How does a small protein grip a long helical surface where oily side chains lie among charged ones? Covering the oily groups releases water, but burying a charge without a partner is costly. Our target is a DUF3958 family protein from Enterococcus, and our binder is a 64-residue miniprotein.

The target sequence: MTENIADKELELNGQLRLINEQREENYTSLRKLDESERFIQDVYAMEQHFLTDLSEVFHTSDSAQFLHDSEQEHRECKHRSFTQLEEQFEALQQEKLTLVEKENDLLDERSTMLQRKDAADEY

The starting binder: NKKEEQNKELKAILEEMLKRAIKTKKFFVEYVPSHDIPTPEADKPLKRFKKAIEEIEEKLKELA

Backbone model:
């Protein structure tokens, strides 16, 4: 009985270390995704500036058609890109919530086990 | 493994952006001069555009 409690405590502490590592990885993934989103937003802003600047300079019917089609594709690609990024953010946020819940469950289990150990030692 | 999947999706977005940028460069650097009289006013937007291509390519190397 006492040896089984010590083995269980060691197992719980190992599981808590694994969860802590997974939470650190999740935090890093969220930070990297945020940095990538800002970079992608900046590139789309530069593309819009280029299309606007070129529209003011190039006025032939071929150039106007190309730029019109390019602006439409820009808007469509931008929408798809940010939809994909939003989906990744949502997945990582859900993972965060799951890891927090798992950690709390393990902490509660360890607390309950330690309370039983203390009660046994009093007798 | 999760970092690899995240990089793969970001890489796909950047590759799409680069493909569009290369198509635009080809139009304004190759096609327009062969069919229209170029204007000096286009030089500045084209320089910024070429810089944007370089930034996308550099980011793709970081994700590789």
């Amino acid at each position: 009985m006492t040896e089984n409690i010590a083995d269980k405590e060691l197992e719980l502490n190992g599981q808590l270390r694994l969860i802590n590592e997974q939470r650190e990885e999740n935090y890093t993934s969220l930070r990297k995704l945020d940095e990538s989103e800002r970079f992608i937003q900046d590139v789309y802003a530069m593309e819009q500036h280029f299309l606007t600047d070129l529209s003011e300079v190039f006025h032939t019917s071929d150039s106007a058609q190309f730029l019109h089609d390019s602006e439409q594709e820009h808007r469509e690609c931008k929408h798809r890109s940010f939809t994909q990024l939003e989906e990744q953010f949502e997945a990582l946020q859900q993972e965060k919530l799951t890891l927090v819940e798992k950690e709390n469950d393990l902490l509660d289990e360890r607390s309950t086990m330690l309370q039983r150990k203390d009660a046994a030692d009093e007798y | 493994n999760k970092k690899e999947e995240q990089n793969k999706e970001l890489k796909a977005i950047l590759e799409e952006m680069l493909k569009r940028a290369i198509k635009t460069k080809k139009f304004f650097v190759e096609y327009v001069p062969s069919h229209d009289i170029p204007t000096p006013e286009a030089d500045k937007p084209l320089k910024r555009f070429k810089k944007a291509i370089e930034e996308i390519e550099e980011k793709l190397k970081e994700l590789a």

Every structure here is a computed model, and every verdict on binding comes from a predicted score for the interface, not from a measurement.

The binder's first helix runs from target E95, past I40 and V43, to F58 and F66. Its second helix returns along target D53, F50, M46 and F39. Each round mutates the working design, our best so far, and is compared with it.

## Round 1: M17V/A42V

With M17V/A42V, the binder ranks worse. V17, in the first helix, keeps methionine's contacts with target V43 and Y44. In the second helix, A42 rests on target F58, whereas the larger V42 only grazes F58 and L54. Binder K23 and T24 also lose target F66, so the helices may sit differently, though we cannot say which mutation is responsible.

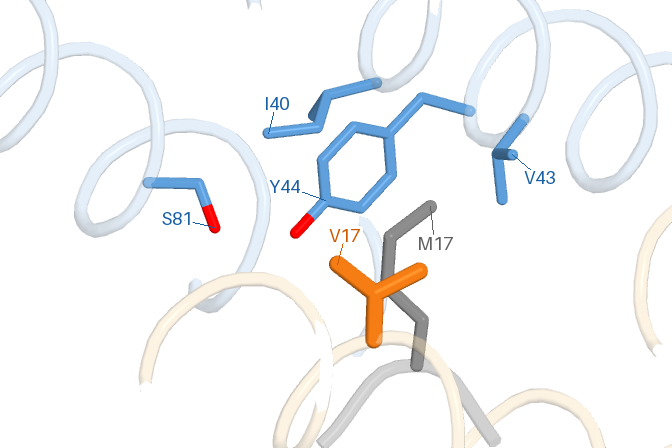
M17V near target I40, V43, Y44 and S81, with the old side chain gray, the new one orange and target residues blue, as in all the close-ups. Dashes in these pictures mark polar contacts in a single prediction; only those that persist from model to model count as bonds in the text.

## Round 2: F28D/A42N/F49Y

Next comes F28D/A42N/F49Y, and predicted affinity falls sharply. No reliable complex emerges, so we have only the old contacts to read. Binder F28 sits among target L54, F58, F66 and L67, while A42 meets target F58 and F49 meets target F50. All three replacements add polarity at greasy sites, and the aspartate's charge is a likely suspect.

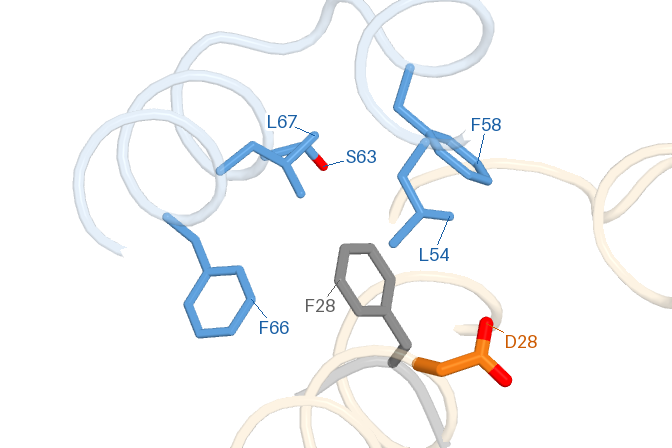
F28D beside target L54, F58, S63, F66 and L67.

## Round 3: F27Y/P45H

F27Y/P45H is inferior by the score. Late in the first helix, F27 touches target D62, S63 and F66, but tyrosine retains only F66. In the second helix, H45 gains a hydrogen bond to target D53 and gives up proline's contact with target L54. The new bond apparently fails to repay the lost packing.

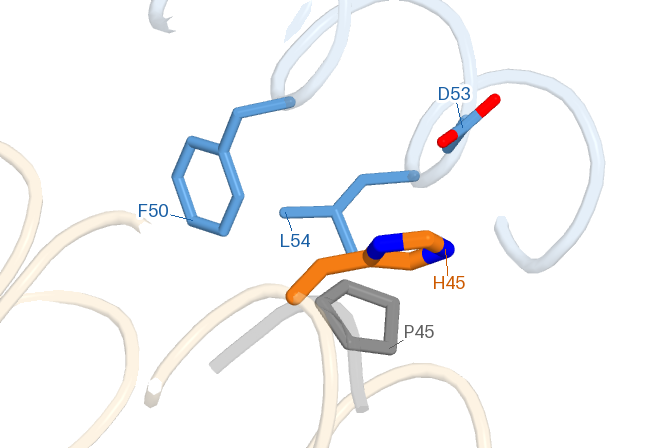
P45H with target F50, D53 and L54.

## Round 4: K2E/Y31F

Predicted affinity falls with K2E/Y31F. At the binder's N-terminus, K2 forms a salt bridge with target E95, and glutamate turns that attraction into a meeting of like charges. At the helix's other end, F31 lies against target F58, D62 and S63 but lacks tyrosine's hydroxyl for bonding to D62. Either loss could matter.

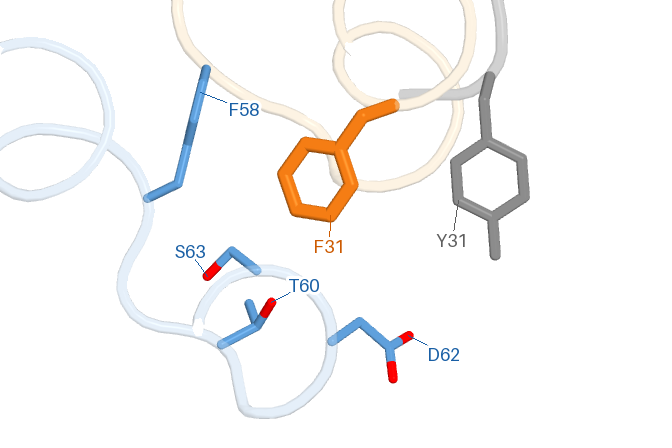
Y31F near target F58, T60, D62 and S63, with the old binder laid onto the new pose.

## Round 5: L14H/F28S/F49V

The L14H/F28S/F49V variant ranks far worse and cannot be placed with confidence. Binder L14 normally covers target F39, F28 fills the cluster around target F58, and F49 covers target F50. Making these side chains smaller or more polar probably strips away too much hydrophobic contact at once.

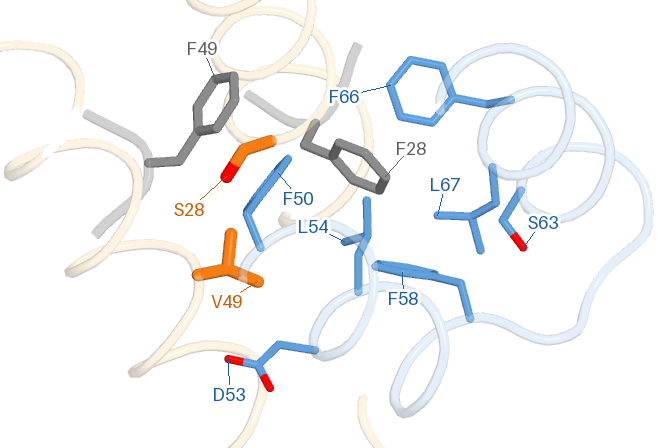
F28S and F49V with target F50, D53, L54, F58, S63, F66 and L67.

## Round 6: I13Q/Y31M/E41V

For I13Q/Y31M/E41V, predicted affinity drops steeply, and the binding mode is uncertain. Binder I13 nestles among target I40, S81, Q84 and L85, where a glutamine amide may be costly to bury. The variant also removes Y31's hydrogen bond to target D62 and replaces E41, which leans on target V57, so the blame cannot be assigned.

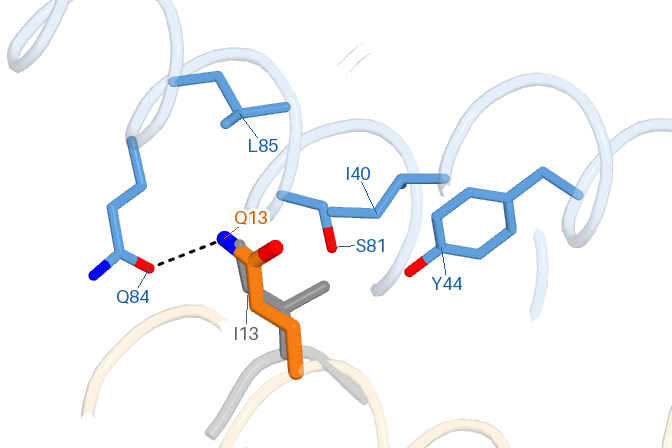
I13Q amid target I40, Y44, S81, Q84 and L85.

## Round 7: F27M/E55F

By the score, F27M/E55F is far inferior, with no trustworthy model of the complex. Methionine removes the flat ring that binder F27 lays against target F66. Phenylalanine at 55, in the second helix, might seem suited to glutamate's neighbour, target M46, but it could also crowd the site.

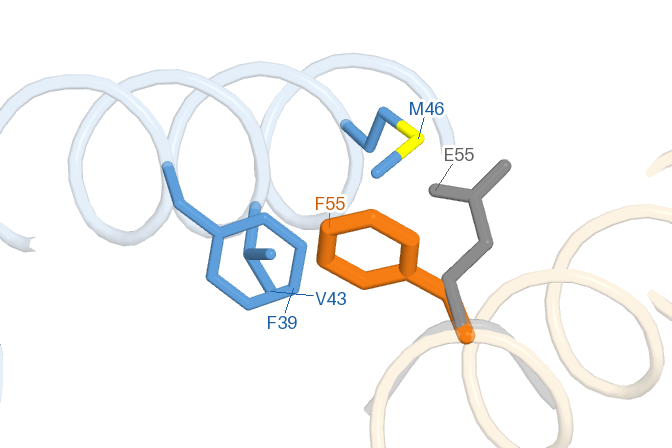
E55F near target F39, V43 and M46, with the variant laid onto the earlier design's pose.

## Round 8: Q6M/M17I

Q6M/M17I ranks about the same. Binder Q6 hydrogen-bonds to the backbone of target S29, and methionine exchanges that for a nonpolar contact with target L33. I17 touches target V43 and Y44 just as M17 does. Both swaps appear tolerated, though opposing effects could cancel. We keep the starting design.

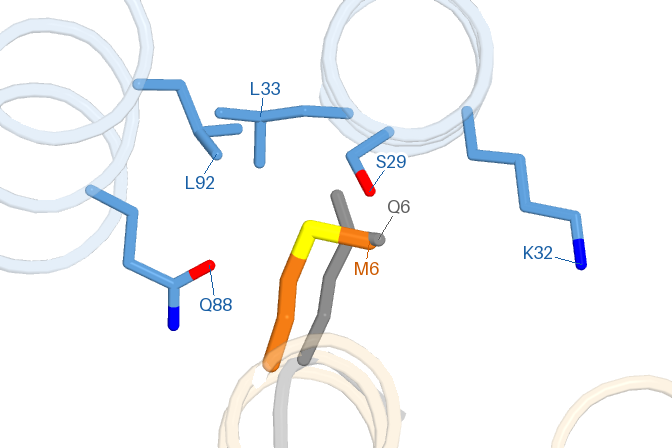
Q6M with target S29, K32, L33, Q88 and L92.

## Round 9: I13N/E41M

Predicted affinity falls a long way with I13N/E41M, leaving no dependable pose. Again an amide replaces the isoleucine between target I40 and L85, and again binder E41 changes beside target V57. I suspect the polar group at 13, but round 6 altered both positions too, so neither is isolated.

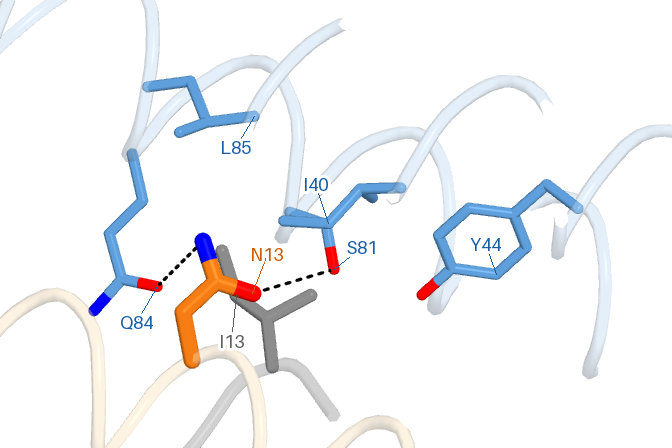
I13N among target I40, Y44, S81, Q84 and L85.

## Round 10: L10Q/F27L

Now take L10Q/F27L, which ranks much worse. Its position on the target is unresolved. Binder L10, which rests against target S36, becomes polar, and F27 loses its ring beside target F66. Leucine is still greasy, so this result and round 7 suggest that shape matters at 27, although both carry a second mutation.

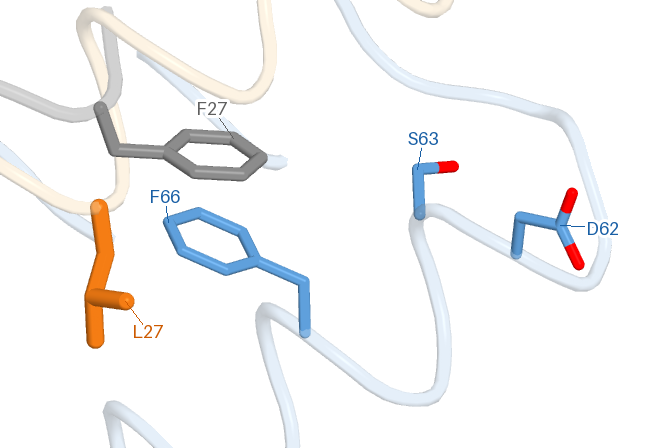
F27L alongside target D62, S63 and F66.

## Round 11: K2P/I13V

K2P/I13V proves inferior by the score. Proline loses lysine's salt bridge to target E95 and finds no lasting partner. Valine, one carbon smaller than isoleucine, still meets target S81 and Q84 but no longer reaches I40 or L85. It seems to underfill the pocket, though the complex holds together in the model.

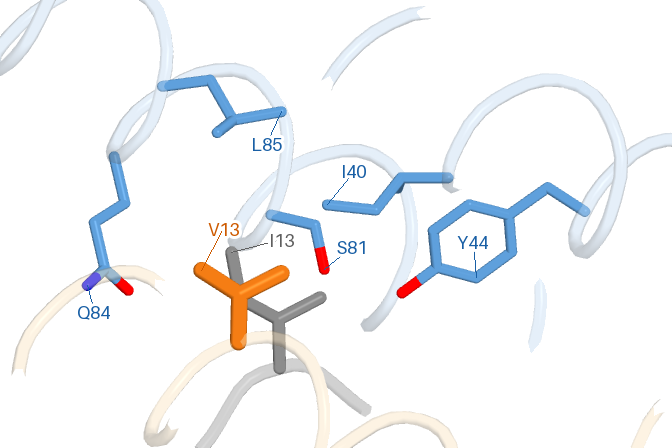
I13V with target I40, Y44, S81, Q84 and L85.

## Round 12: Q6W/L10H/R20A

With Q6W/L10H/R20A, predicted affinity goes down. W6 trades the hydrogen bond to target S29 for contact with target K32, while H10 adds a hydrogen bond to target S36. In the middle of the first helix, R20 forms a salt bridge with target E47 and lies along E73 and C77. Alanine merely brushes target E73 and H74, and that lost reach and charge plausibly contribute.

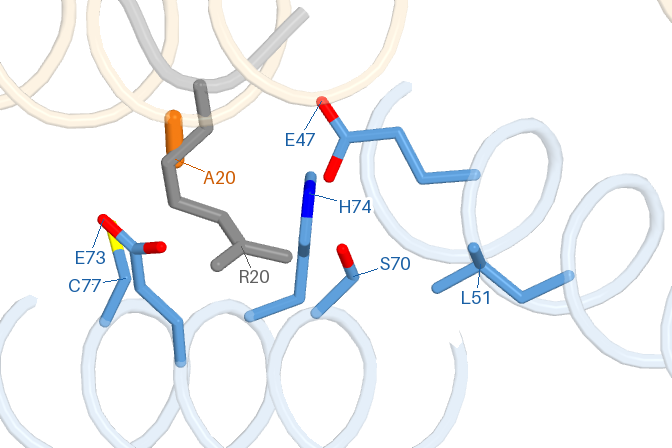
R20A near target E47, L51, S70, E73, H74 and C77.

## Round 13: L10I/E55H

L10I/E55H ranks better. Isoleucine keeps leucine's contact with target S36 and adds I40, perhaps because its branch lies closer to the backbone. At binder position 55, glutamate touches target M46, whereas histidine meets target F39. Removing a charge beside this oily patch may help too. We carry both mutations into the new working design.

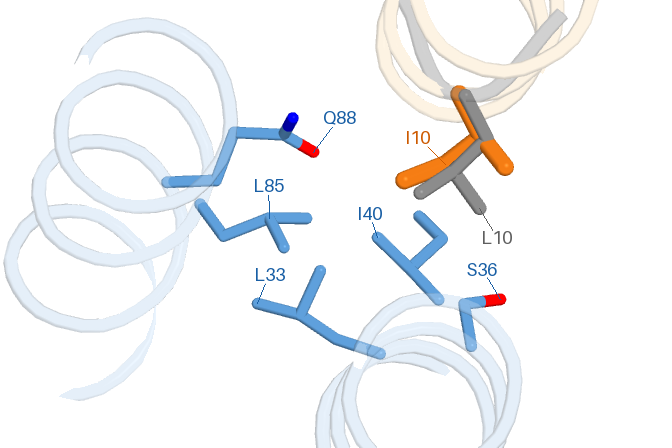
L10I with target L33, S36, I40, L85 and Q88.

## Round 14: A21L/F49M

Adding A21L/F49M, we see predicted affinity rise. Binder A21, in the first helix, has no steady target contact, but leucine reaches target E47 and F50. From the second helix, M49 keeps phenylalanine's contact with F50 while releasing E47. The flexible methionine may make room for leucine, letting both helices cover the target's ring. Both join the working design.

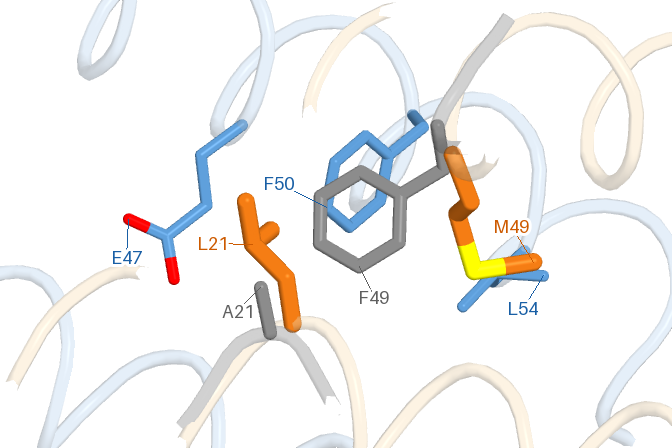
F49M and A21L around target E47, F50 and L54.

## Round 15: E9K/A52L/K59R

E9K/A52L/K59R is superior by the score. In the second helix, A52 touches only target M46, while leucine spans V43, M46 and E47. K9 stays against target Q88 without glutamate's hydrogen bond, and R59 lies on target F39 as lysine does. Leucine's extra coverage is the most visible explanation, but it is not tested alone. All three go forward.

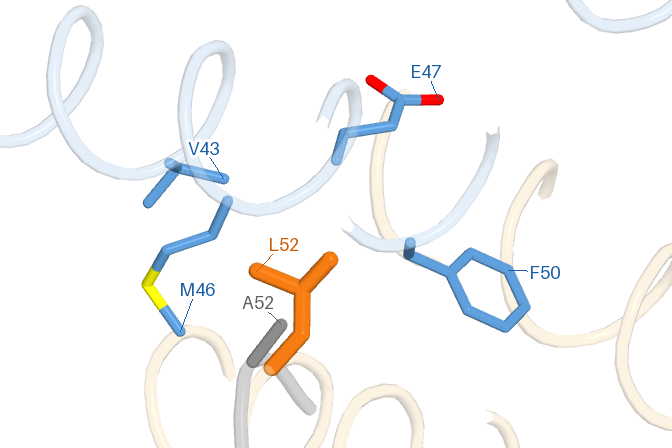
A52L beside target V43, M46, E47 and F50.

## Round 16: Q6Y/R48Y

On this background, Q6Y/R48Y ranks worse. Y6 leaves target S29 and L33 for Q88 and L92. In the second helix, R48 stretches over target H49 and F50 and forms a salt bridge with D53, while tyrosine holds no steady contact. Losing an arginine that supplies both packing and charge is a plausible cost.

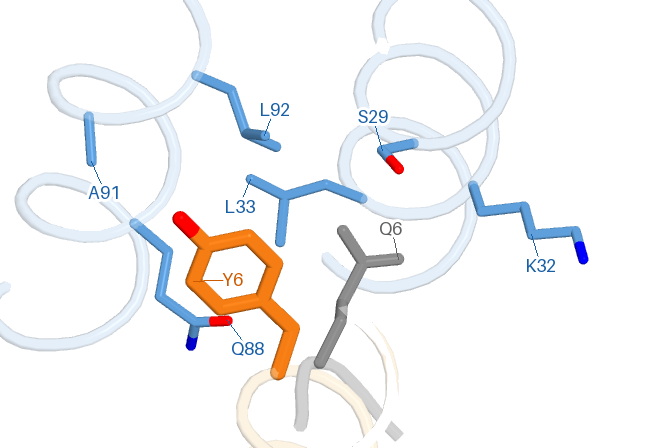
Q6Y with target S29, K32, L33, Q88, A91 and L92.

## Round 17: Q6H/L21M/L52M

Q6H/L21M/L52M lowers predicted affinity. H6 hydrogen-bonds to target Q88 instead of the S29 backbone. M21 meets target E47 instead of F50, and M52 touches target M46 and F50 but loses V43 and E47. The branched leucines may fit this stretch more snugly, although the contacts alone do not settle the cause.

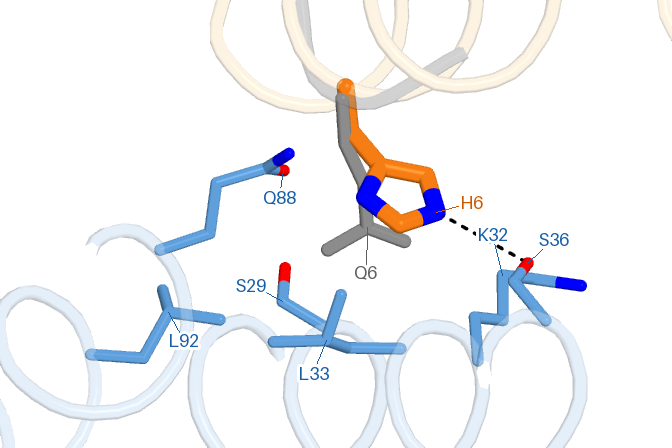
Q6H near target S29, K32, L33, S36, Q88 and L92.

## What the predictions favor

The best design is the one from round 15. It carries E9K/L10I/A21L/F49M/A52L/H55 in place of the starting residues, together with K59R, and ranks far better than the start.

Its sequence: NKKEEQNKKIKAILEEMLKRLIKTKKFFVEYVPSHDIPTPEADKPLKRMKKLIEHIEERLKELA

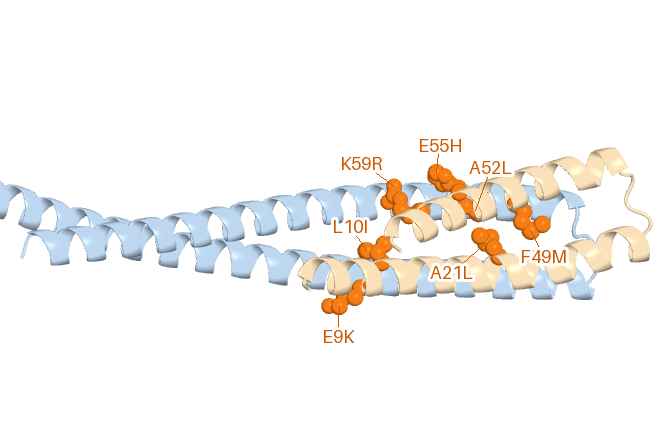
The whole final complex, with the target pale blue, the binder pale orange and side chains that differ from the start as orange spheres.

Because mutations always come in groups, the preferences at single positions are inferences. The predictions favor a continuous hydrophobic seam: binder isoleucines at 10 and 13 around target I40, an aliphatic side chain at 17 against target V43 and Y44, L21 and M49 on target F50, and L52 over target V43 and M46. Binder L14, H55 and R59 cover target F39. Near the target's loop, the models prefer binder F27 and F28 around target F58 and F66, with Y31 supplying hydrogen bonds.

Along the edges, they favor positive side chains facing acids: binder K2 with target E95, R20 with target E47, and R48 with target D53. At binder position 6, glutamine or methionine appears acceptable, while every variant with a ring there ranks worse.

What the predictions advise against is shrinking I13, placing polar groups at 13 or 28, removing the ring at 27, and giving up those salt bridges. They favor filling the gaps beside the target's oily residues while keeping its acids paired.